A binder for this site on the permuted papain-like amidase of the YaeF/Yiix C92 family, from Prevotellaceae, had to satisfy two kinds of chemistry at once. The target's strands presented aromatic and aliphatic side chains, which gain from being buried, while its loops carried charges and exposed backbone groups, which need polar partners once water is displaced. All structures and effects described here were computed from predicted complexes, and none was measured.

Target sequence: MVGVINLFCGCQTTRQRAANGMLIATERHLKTGDLLFAFDPRGNAITAVTSGVQGLKIDHVGIVLKDKKQVVVAEATSRKGVILTPLAEFLTHNTIPGDRYPSVVRGRLKTNFDEAVLRTRVNHYLGLPYDSLYMPDDSAMYCSELVQKCYVSKGGKAIFPTIPMSFHDASGQITPYWKAFYAQRHKAVPEGMSGTNPGQLSRDSVLKISALPSY

Starting sequence of the 93-residue minibinder: SSDDLADFFKNLDDEFIEKFVDEVADDEEQKELLRRRLYRLDSRVRLFLLDRDIRLEDATEEDFREFLDENEEYRKFYDAIQAGDFDDFFEAL

A model of the two together, with the target as the first chain:
């Protein structure tokens, strides 16, 4: 008797199964209030003037919100403003083509924080446009600003400080990119103004930084 | 001395990478492929050390050997760098 030929289109590859297993492990590992810091080892205009934990070229951060059915990342993105991104989509967007692992590390607070305030403030900021000018006002939002504004201790104090912004690279010069960026918009570079960046947040001693689970 | 791995990984910066790809690769496609692989190598060793609470500046030759022992893909790439043999690398990519 000739065997049945089984043409099953839904079979996952070995690589897809490993990626699914890593996602499940990551979902179990994460807690509401964890920060996900993304980095790009190639560098960019942001990382040219900032520094991340372990020398990683960190250029983005999002807030983990976990409920019974899903894990999402609250993030301010240049294309969509302040949104909730499914974890799988966030990890895929932050994986360099050809890399097996996302370019993402987890930050977890060593101290208490007010989760109810975190969720309320994230919800309040949803839908705000991205602040490409990195200004301190609440009418637009950039990635690390969202984090700074949403995290308070149970005593009501902001957990993450602001710092004087710097648009200088390691040579001590404001980069040509940022000079041109603000000149095109008829504005001065906001050197020294109060702000944040994701690299600075990733180095804050209040956070325990960890790699994501791997197989 | 047996600090070859530490010397390599602690000096794998943007300046080294650009000089290396300019020397080894024949065209911009090969340069970009090699550059991306070197960036991944650097990123993965930093994450390996981070997971073990080891700062890059404090990492020892043994730490880098453990990284390569646990990561055959990167060990093969490191060996190819040391041997100067990239023909199989570019064919596979």
């Amino acid at each position: 008797m000739v065997g049945v030929i089984n043409l099953f289109c839904g079979c996952q590859t070995t690589r897809q199964r490993a990626a699914n297993g890593m996602l499940i492990a990551t979902e179990r590992h994460l807690k509401t209030g964890d920060l996900l810091f993304a980095f790009d080892p190639r560098g960019n205009a942001i990382t040219a003037v900032t520094s991340g934990v372990q020398g990683l070229k960190i250029d983005h951060v999002g807030i983990v919100l976990k409920d019974k059915k899903q894990v999402v990342v609250a993030e301010a993105t240049s294309r969509k403003g302040v949104i909730l991104t499914p974890l799988a989509e966030f990890l895929t967007h932050n994986t360099i083509p050809g890399d097996r692992y996302p370019s993402v590390v987890r930050g977890r607070l060593k101290t208490n924080f007010d989760e109810a305030v975190l969720r309320t403030r994230v919800n309040h900021y949803l839908g705000l446009p991205y602040d490409s000018l990195y200004m301190p006002d609440d009418s637009a939002m950039y990635c690390s600003e969202l984090v700074q504004k949403c995290y308070v201790s149970k005593g009501g104090k902001a957990i993450f400080p602001t710092i004087p912004m710097s648009f200088h690279d390691a040579s001590g010069q404001i980069t040509p990119y940022w000079k041109a960026f603000y000149a095109q918009r008829h504005k001065a570079v906001p050197e020294g103004m109060s702000g944040t960046n994701p690299g600075q947040l990733s180095r804050d001693s209040v956070l325990k930084i960890s790699a994501l689970p791997s197989y | 001395s047996s600090d070859d791995l530490a010397d390599f990984f602690k000096n794998l910066d943007d300046e080294f990478i650009e000089k290396f790809v300019d020397e080894v690769a024949d065209d911009e496609e090969q340069k970009e492929l090699l550059r991306r692989r070197l960036y991944r190598l650097d990123s993965r060793v930093r994450l390996f050390l981070l997971d073990r609470d080891i700062r890059l500046e404090d990492a020892t030759e043994e730490d880098f050997r453990e990284f390569l022992d646990e990561n055959e893909e990167y060990r093969k790439f490191y060996d190819a760098i040391q041997a100067g043999d990239f023909d199989d690398f570019f064919e596979a990519l």

The binder met the target mainly through its third helix, from Y39 to L50, and the loop that followed. Each mutant was made from the best design so far, the incumbent, and compared with it. Mutations were carried forward only when the mutant came out ahead.

Binding was first examined for L5P with D51E, and the predicted result was near parity with the incumbent. Binder position 5, in the first helix, made no lasting target contact as leucine or proline. At position 51, in the third helix, glutamate kept the charge and added a methylene group, yet like aspartate it only grazed target A211.

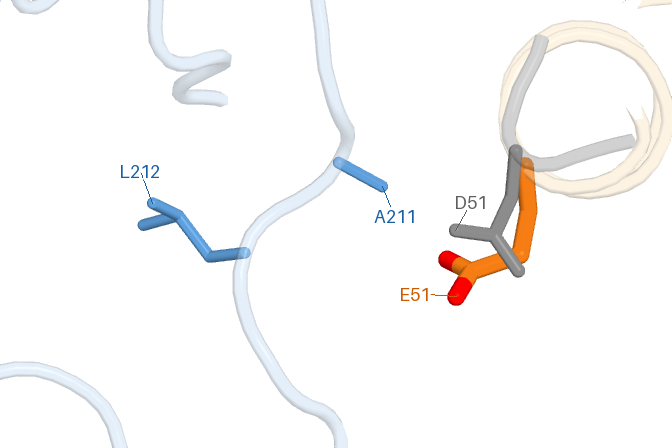
D51E is shown near target A211 and L212, with the old side chain in gray, the new one in orange and target residues in blue. Only one of the repeated predictions is pictured each time, with dashes for its possible hydrogen bonds; the description keeps to bonds found in a majority of the models.

L56W, in the binder's loop, had an essentially neutral influence on predicted binding. The leucine had only brushed target Q54, whereas the tryptophan formed a hydrogen bond to it, and binder S43 settled against target P41. That bond came from the backbone, so it did not require an indole ring. The added contacts brought no clear advantage, and leucine stayed.

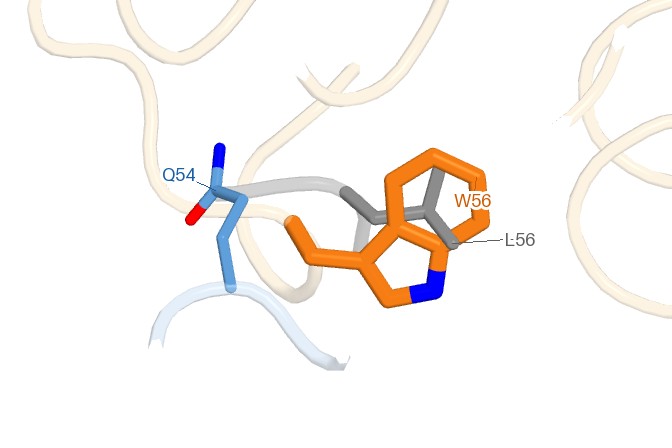
L56W is shown beside target Q54.

Following R44Q and L50Y, the modelled complex was far less stable. Binder R44 had rested against target Y101, and L50 against target Q54 and I209, but the mutant could not be placed with confidence. Glutamine may have been a poorer partner for the aromatic ring, or tyrosine too bulky for the leucine's space. Because the mutations came together, neither could be singled out.

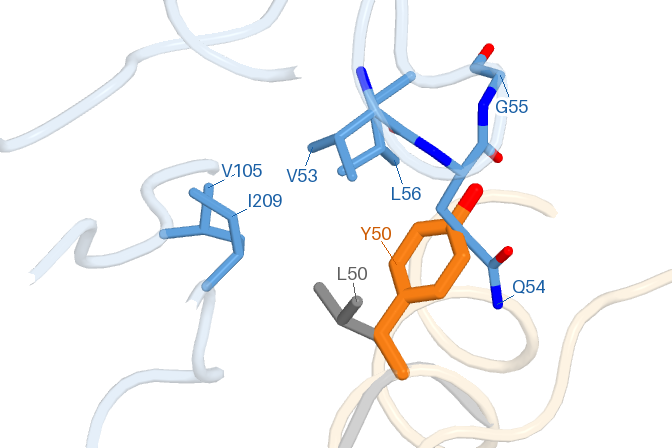
L50Y is laid onto the earlier design's pose, among target V53, Q54, L56, V105 and I209.

The binder with L47S and D51E was expected to bind far less avidly than the incumbent. Binder L47 had packed against target F39 and L56, and the mutant had no reliable binding geometry. Since D51E had been tolerated in the first mutant, suspicion fell on the serine, which was probably too small and polar to cover this hydrophobic patch.

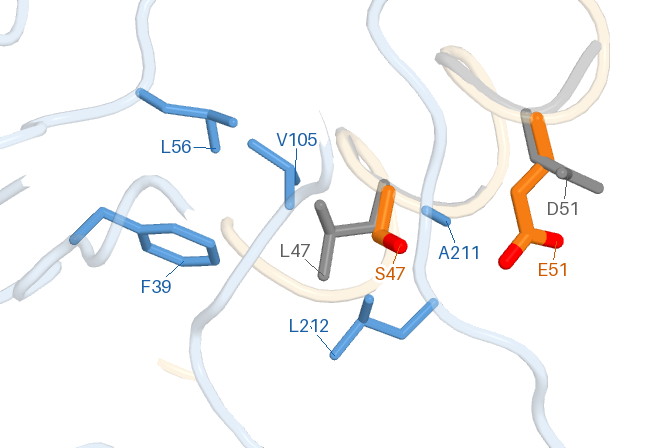
L47S and D51E are laid onto the earlier design's pose, with target F39, L56, V105, A211 and L212.

When R46N was assessed, the mutant was predicted to bind much less strongly. Binder R46 had hydrogen-bonded to the backbone of target Q54 while lying against target L56. Arginine can do both because its hydrogen-bond donors sit at the end of a long aliphatic stem. Asparagine presumably lacked that reach, although the mutant's placement was too uncertain to show it.

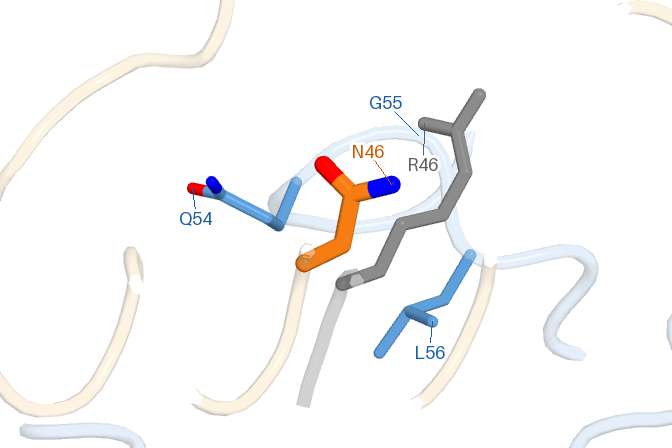
R46N is shown with target Q54, G55 and L56.

For R44F, the computed result was a loss relative to the incumbent. An aromatic ring might seem a natural partner for target Y101, against which the arginine had packed, but no dependable arrangement of the complex emerged. In this background, phenylalanine apparently could not replace the flexible, charged side chain.

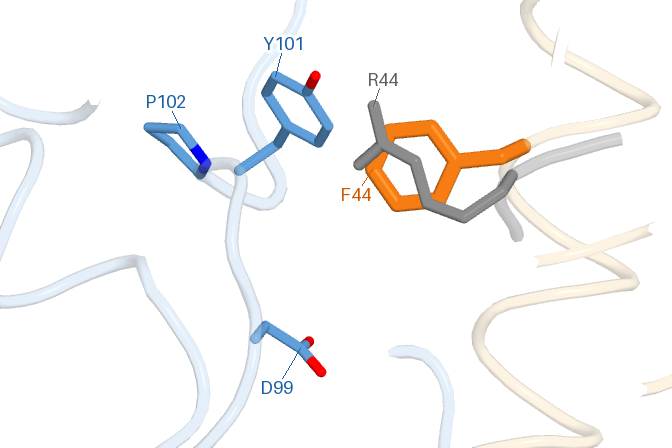
R44F is shown near target D99, Y101 and P102.

L47Q, within the binding helix, favored predicted binding. Glutamine kept the contact with target F39 and exchanged target L56 for V105. Elsewhere, binder E32 and R40 formed salt bridges with target R42 and D99, respectively, and binder R46 packed against target Q54. Glutamine has more carbon to pack than serine does, and the benefit may have come partly from a reseating of the helix. This mutant became the incumbent.

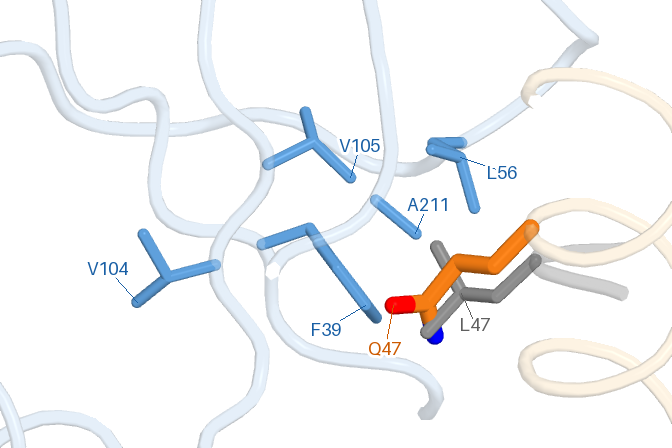
L47Q is shown among target F39, L56, V104, V105 and A211.

After R44W was added to that design, the complex was predicted to be far less stable. The arginine had still been lying against target Y101, and with tryptophan the binder had no convincing position on the target. A large, rigid ring may have been hard to accommodate in the interface as it then stood.

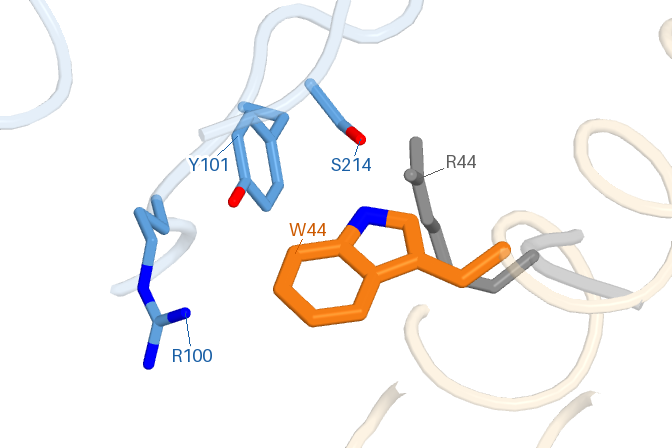
R44W is shown with target R100, Y101 and S214.

The binder carrying Y39S and R65Q was expected to bind about as avidly as the incumbent. Serine at binder position 39 touched target P41 and R42, as tyrosine had, and binder R35 came to rest on target R42. Position 65, in the fourth helix, had no persistent target contact in either form. The tyrosine ring therefore seemed dispensable, though this mutant was not retained.

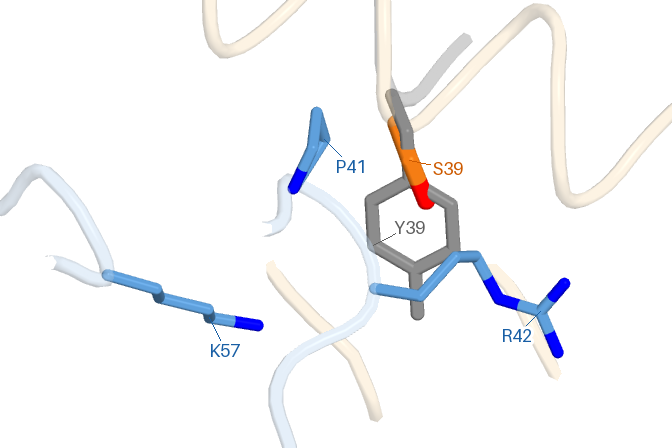
Y39S is shown near target P41, R42 and K57.

Assessed together, R36L and Q47H gave a mutant predicted to bind far less strongly. Binder R36 had only skimmed target I96 and P97, whereas Q47 had been seated on target F39 and V105. A stiff, polar imidazole fitting poorly on that patch was a plausible cause, but the new contacts were uncertain and a contribution from R36L could not be excluded.

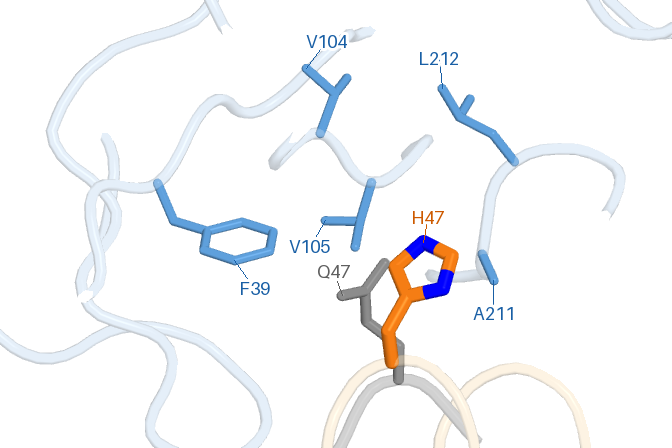
Q47H is shown among target F39, V104, V105, A211 and L212.

Binding was examined for R46A, and the prediction was a large loss relative to the incumbent. No trustworthy model of the complex resulted. Alanine's methyl group could not reproduce the arginine's hydrogen bond to the backbone of target Q54, and offered little surface to target Q54 and L56. Together with R46N, this suggested that the position needed length as well as a donor.

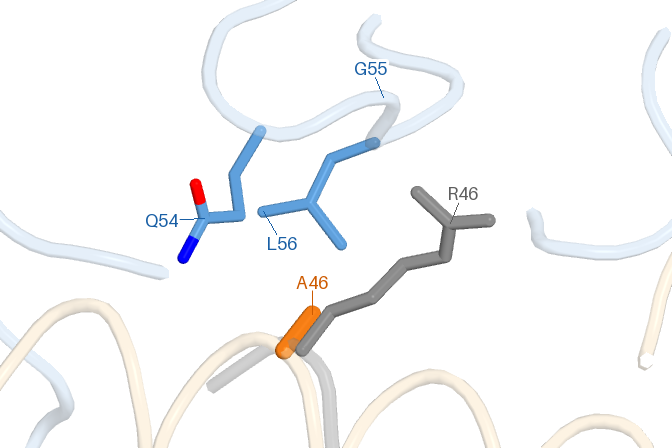
R46A is shown beside target Q54, G55 and L56.

R35I with R55Q had little influence on predicted binding. Binder R35 had placed a positive charge close to target R42, and isoleucine replaced this with a packing contact. Binder position 55 remained at the fringe of target Q54. Removing the apparent repulsion was not enough in this pairing, so the incumbent stood.

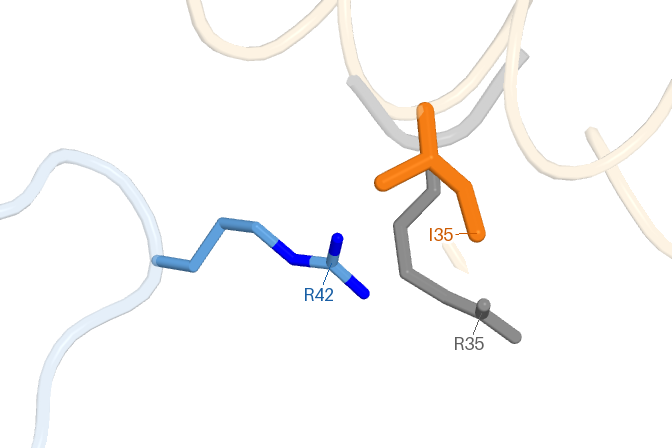
R35I is shown next to target R42.

Following R35E and Q47V, the modelled complex was far more stable. Glutamate turned the like charge near target R42 into an opposite one, although the two hardly touched in this model. Valine covered target F39, L56, V105 and A211, including the surfaces that leucine and glutamine had each reached only in part. Binder L50 also gained target V53, and the backbone of R46 hydrogen-bonded to target Q54, while binder R40 lost its salt bridge to target D99.

A compact, branched hydrophobe may have let the helix sit more snugly, and the charge reversal may have added attraction at a distance. Their shares could not be separated, and both passed into the new incumbent.

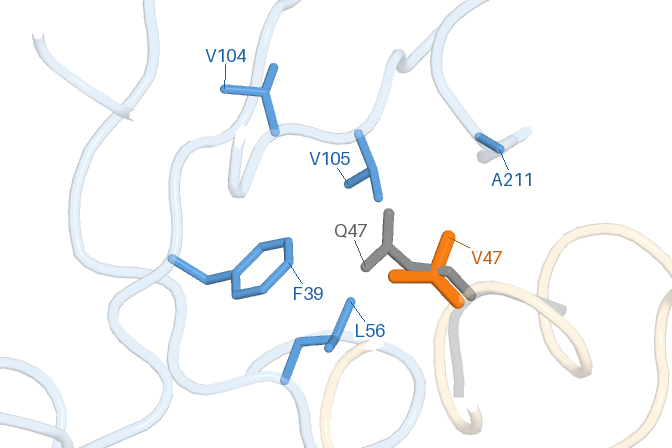
Q47V is shown among target F39, L56, V104, V105 and A211.

With R36W and R46S, the binder was expected to bind much less avidly than this incumbent. Tryptophan extended position 36 from target R42 onto P41 and I96, and binder E73 gained a salt bridge with target R100. Serine 46, however, kept only its contact with target L56, losing the packing and hydrogen bonds to target Q54. The binder's own L56 also lost a backbone hydrogen bond to Q54. Given the earlier replacements of R46, release of this target loop was the likelier cause.

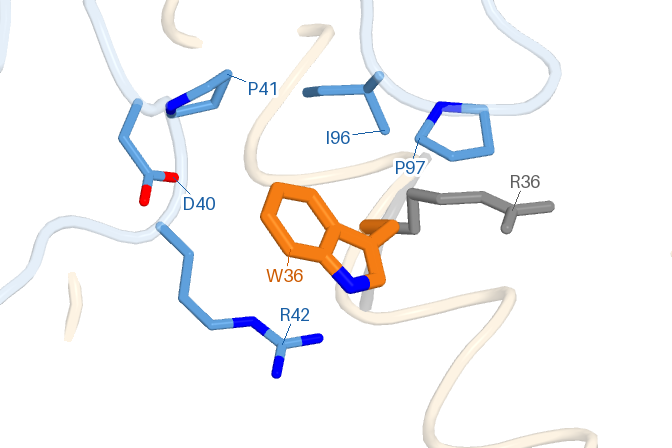
R36W is shown with target D40, P41, R42, I96 and P97.

On assessment, the D53E mutant was predicted to bind about as strongly as the incumbent. Either acid in this binder loop formed a salt bridge with target K208, whose flexible side chain could probably absorb the difference in length. Binder R40 regained its bridge to target D99 without a clear benefit, and aspartate was kept.

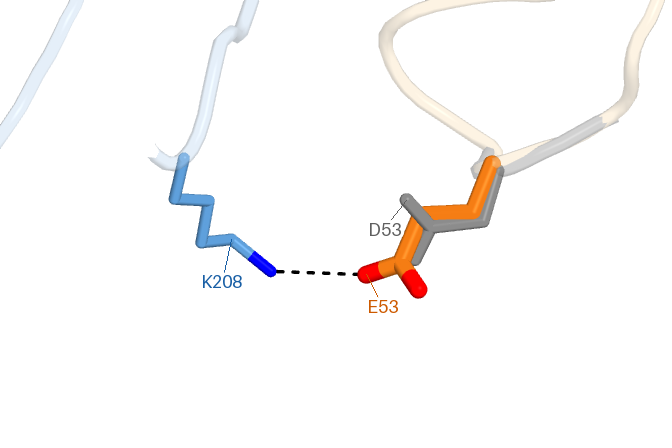
D53E is shown beside target K208.

For Y39S combined with R44W, the computed result was a gain over the incumbent. Where binder R44 had touched only target Y101, tryptophan spread across target F39, Y101, P102 and S103. Serine 39 preserved the contacts with target P41 and R42. Binder R40 traded its hydrogen bond to the backbone of target G98 for a salt bridge with D99, and the backbone of binder R46 let go of target Q54.

Both mutations were carried forward, although R44W had earlier been very damaging and Y39S had appeared neutral. The smaller residue at 39, or the E35 and V47 acquired in between, may have allowed the helix to present the indole to this aromatic and proline surface. The mutants did not distinguish these explanations, but they showed that a mutation's predicted effect depended on its neighbors.

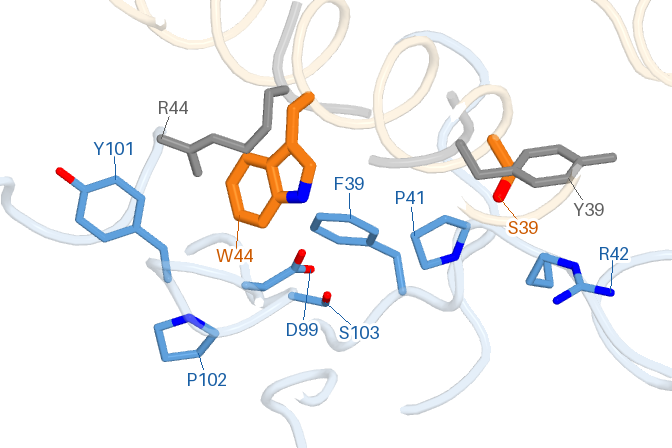
R44W and Y39S are shown with target F39, P41, R42, D99, Y101, P102 and S103.

D4S, in the binder's first helix, was roughly neutral for predicted binding. Neither aspartate nor serine held a steady contact with the target, so the lost charge had no evident partner there. The mutation was set aside.

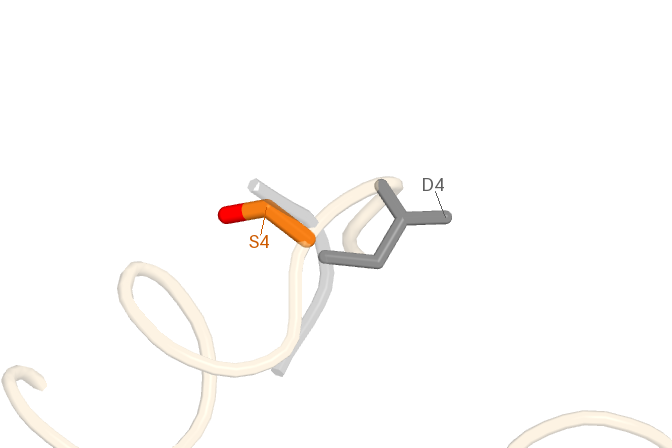
D4S is shown with no target residue close enough to be drawn.

Following R55K, the modelled complex was about equally stable. Lysine preserved the positive charge in the binder's loop and, like arginine, made only glancing contact with target Q54. The incumbent was unchanged.

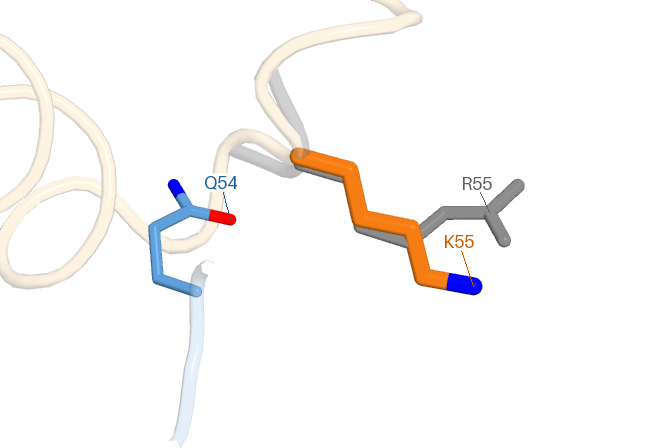
R55K is shown near target Q54.

The best design overall carried R35E, Y39S, R44W and L47V, the valine having arrived by way of glutamine. Its interface was confidently modelled, and its predicted binding was far better than that of the starting binder.

Final sequence: SSDDLADFFKNLDDEFIEKFVDEVADDEEQKELLERRLSRLDSWVRVFLLDRDIRLEDATEEDFREFLDENEEYRKFYDAIQAGDFDDFFEAL

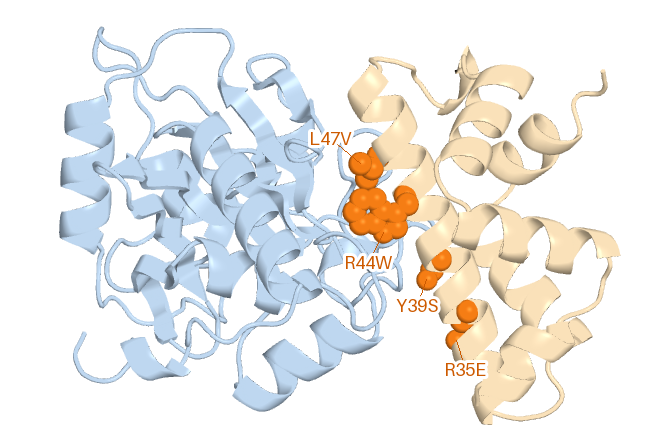
The whole final complex is shown with the target in pale blue, the binder in pale orange and the side chains that differ from the start as orange spheres.

The predictions favored a helix with a closely fitted hydrophobic center: compact valine at binder position 47 over target F39, L56, V105 and A211, with leucine at 50 against target V53, Q54 and I209. They consistently favored arginine at 46, reaching the backbone of target Q54. Tryptophan at 44 was favored only in the company of E35, S39 and V47. Around this center, the best model paired binder E32 and E35 with target R42, binder R40 with target D99, binder D14 with target K57, and an acid at binder position 53 with target K208.

The predictions argued against shortening R46 and against placing an aromatic ring at 44 without suitable neighbors. Less certainly, because each came with a second mutation, they disfavored serine or histidine at 47, glutamine at 44 and tyrosine at 50. Mutations at binder positions 4, 5, 55 and 65, which scarcely met the target, offered no predicted advantage.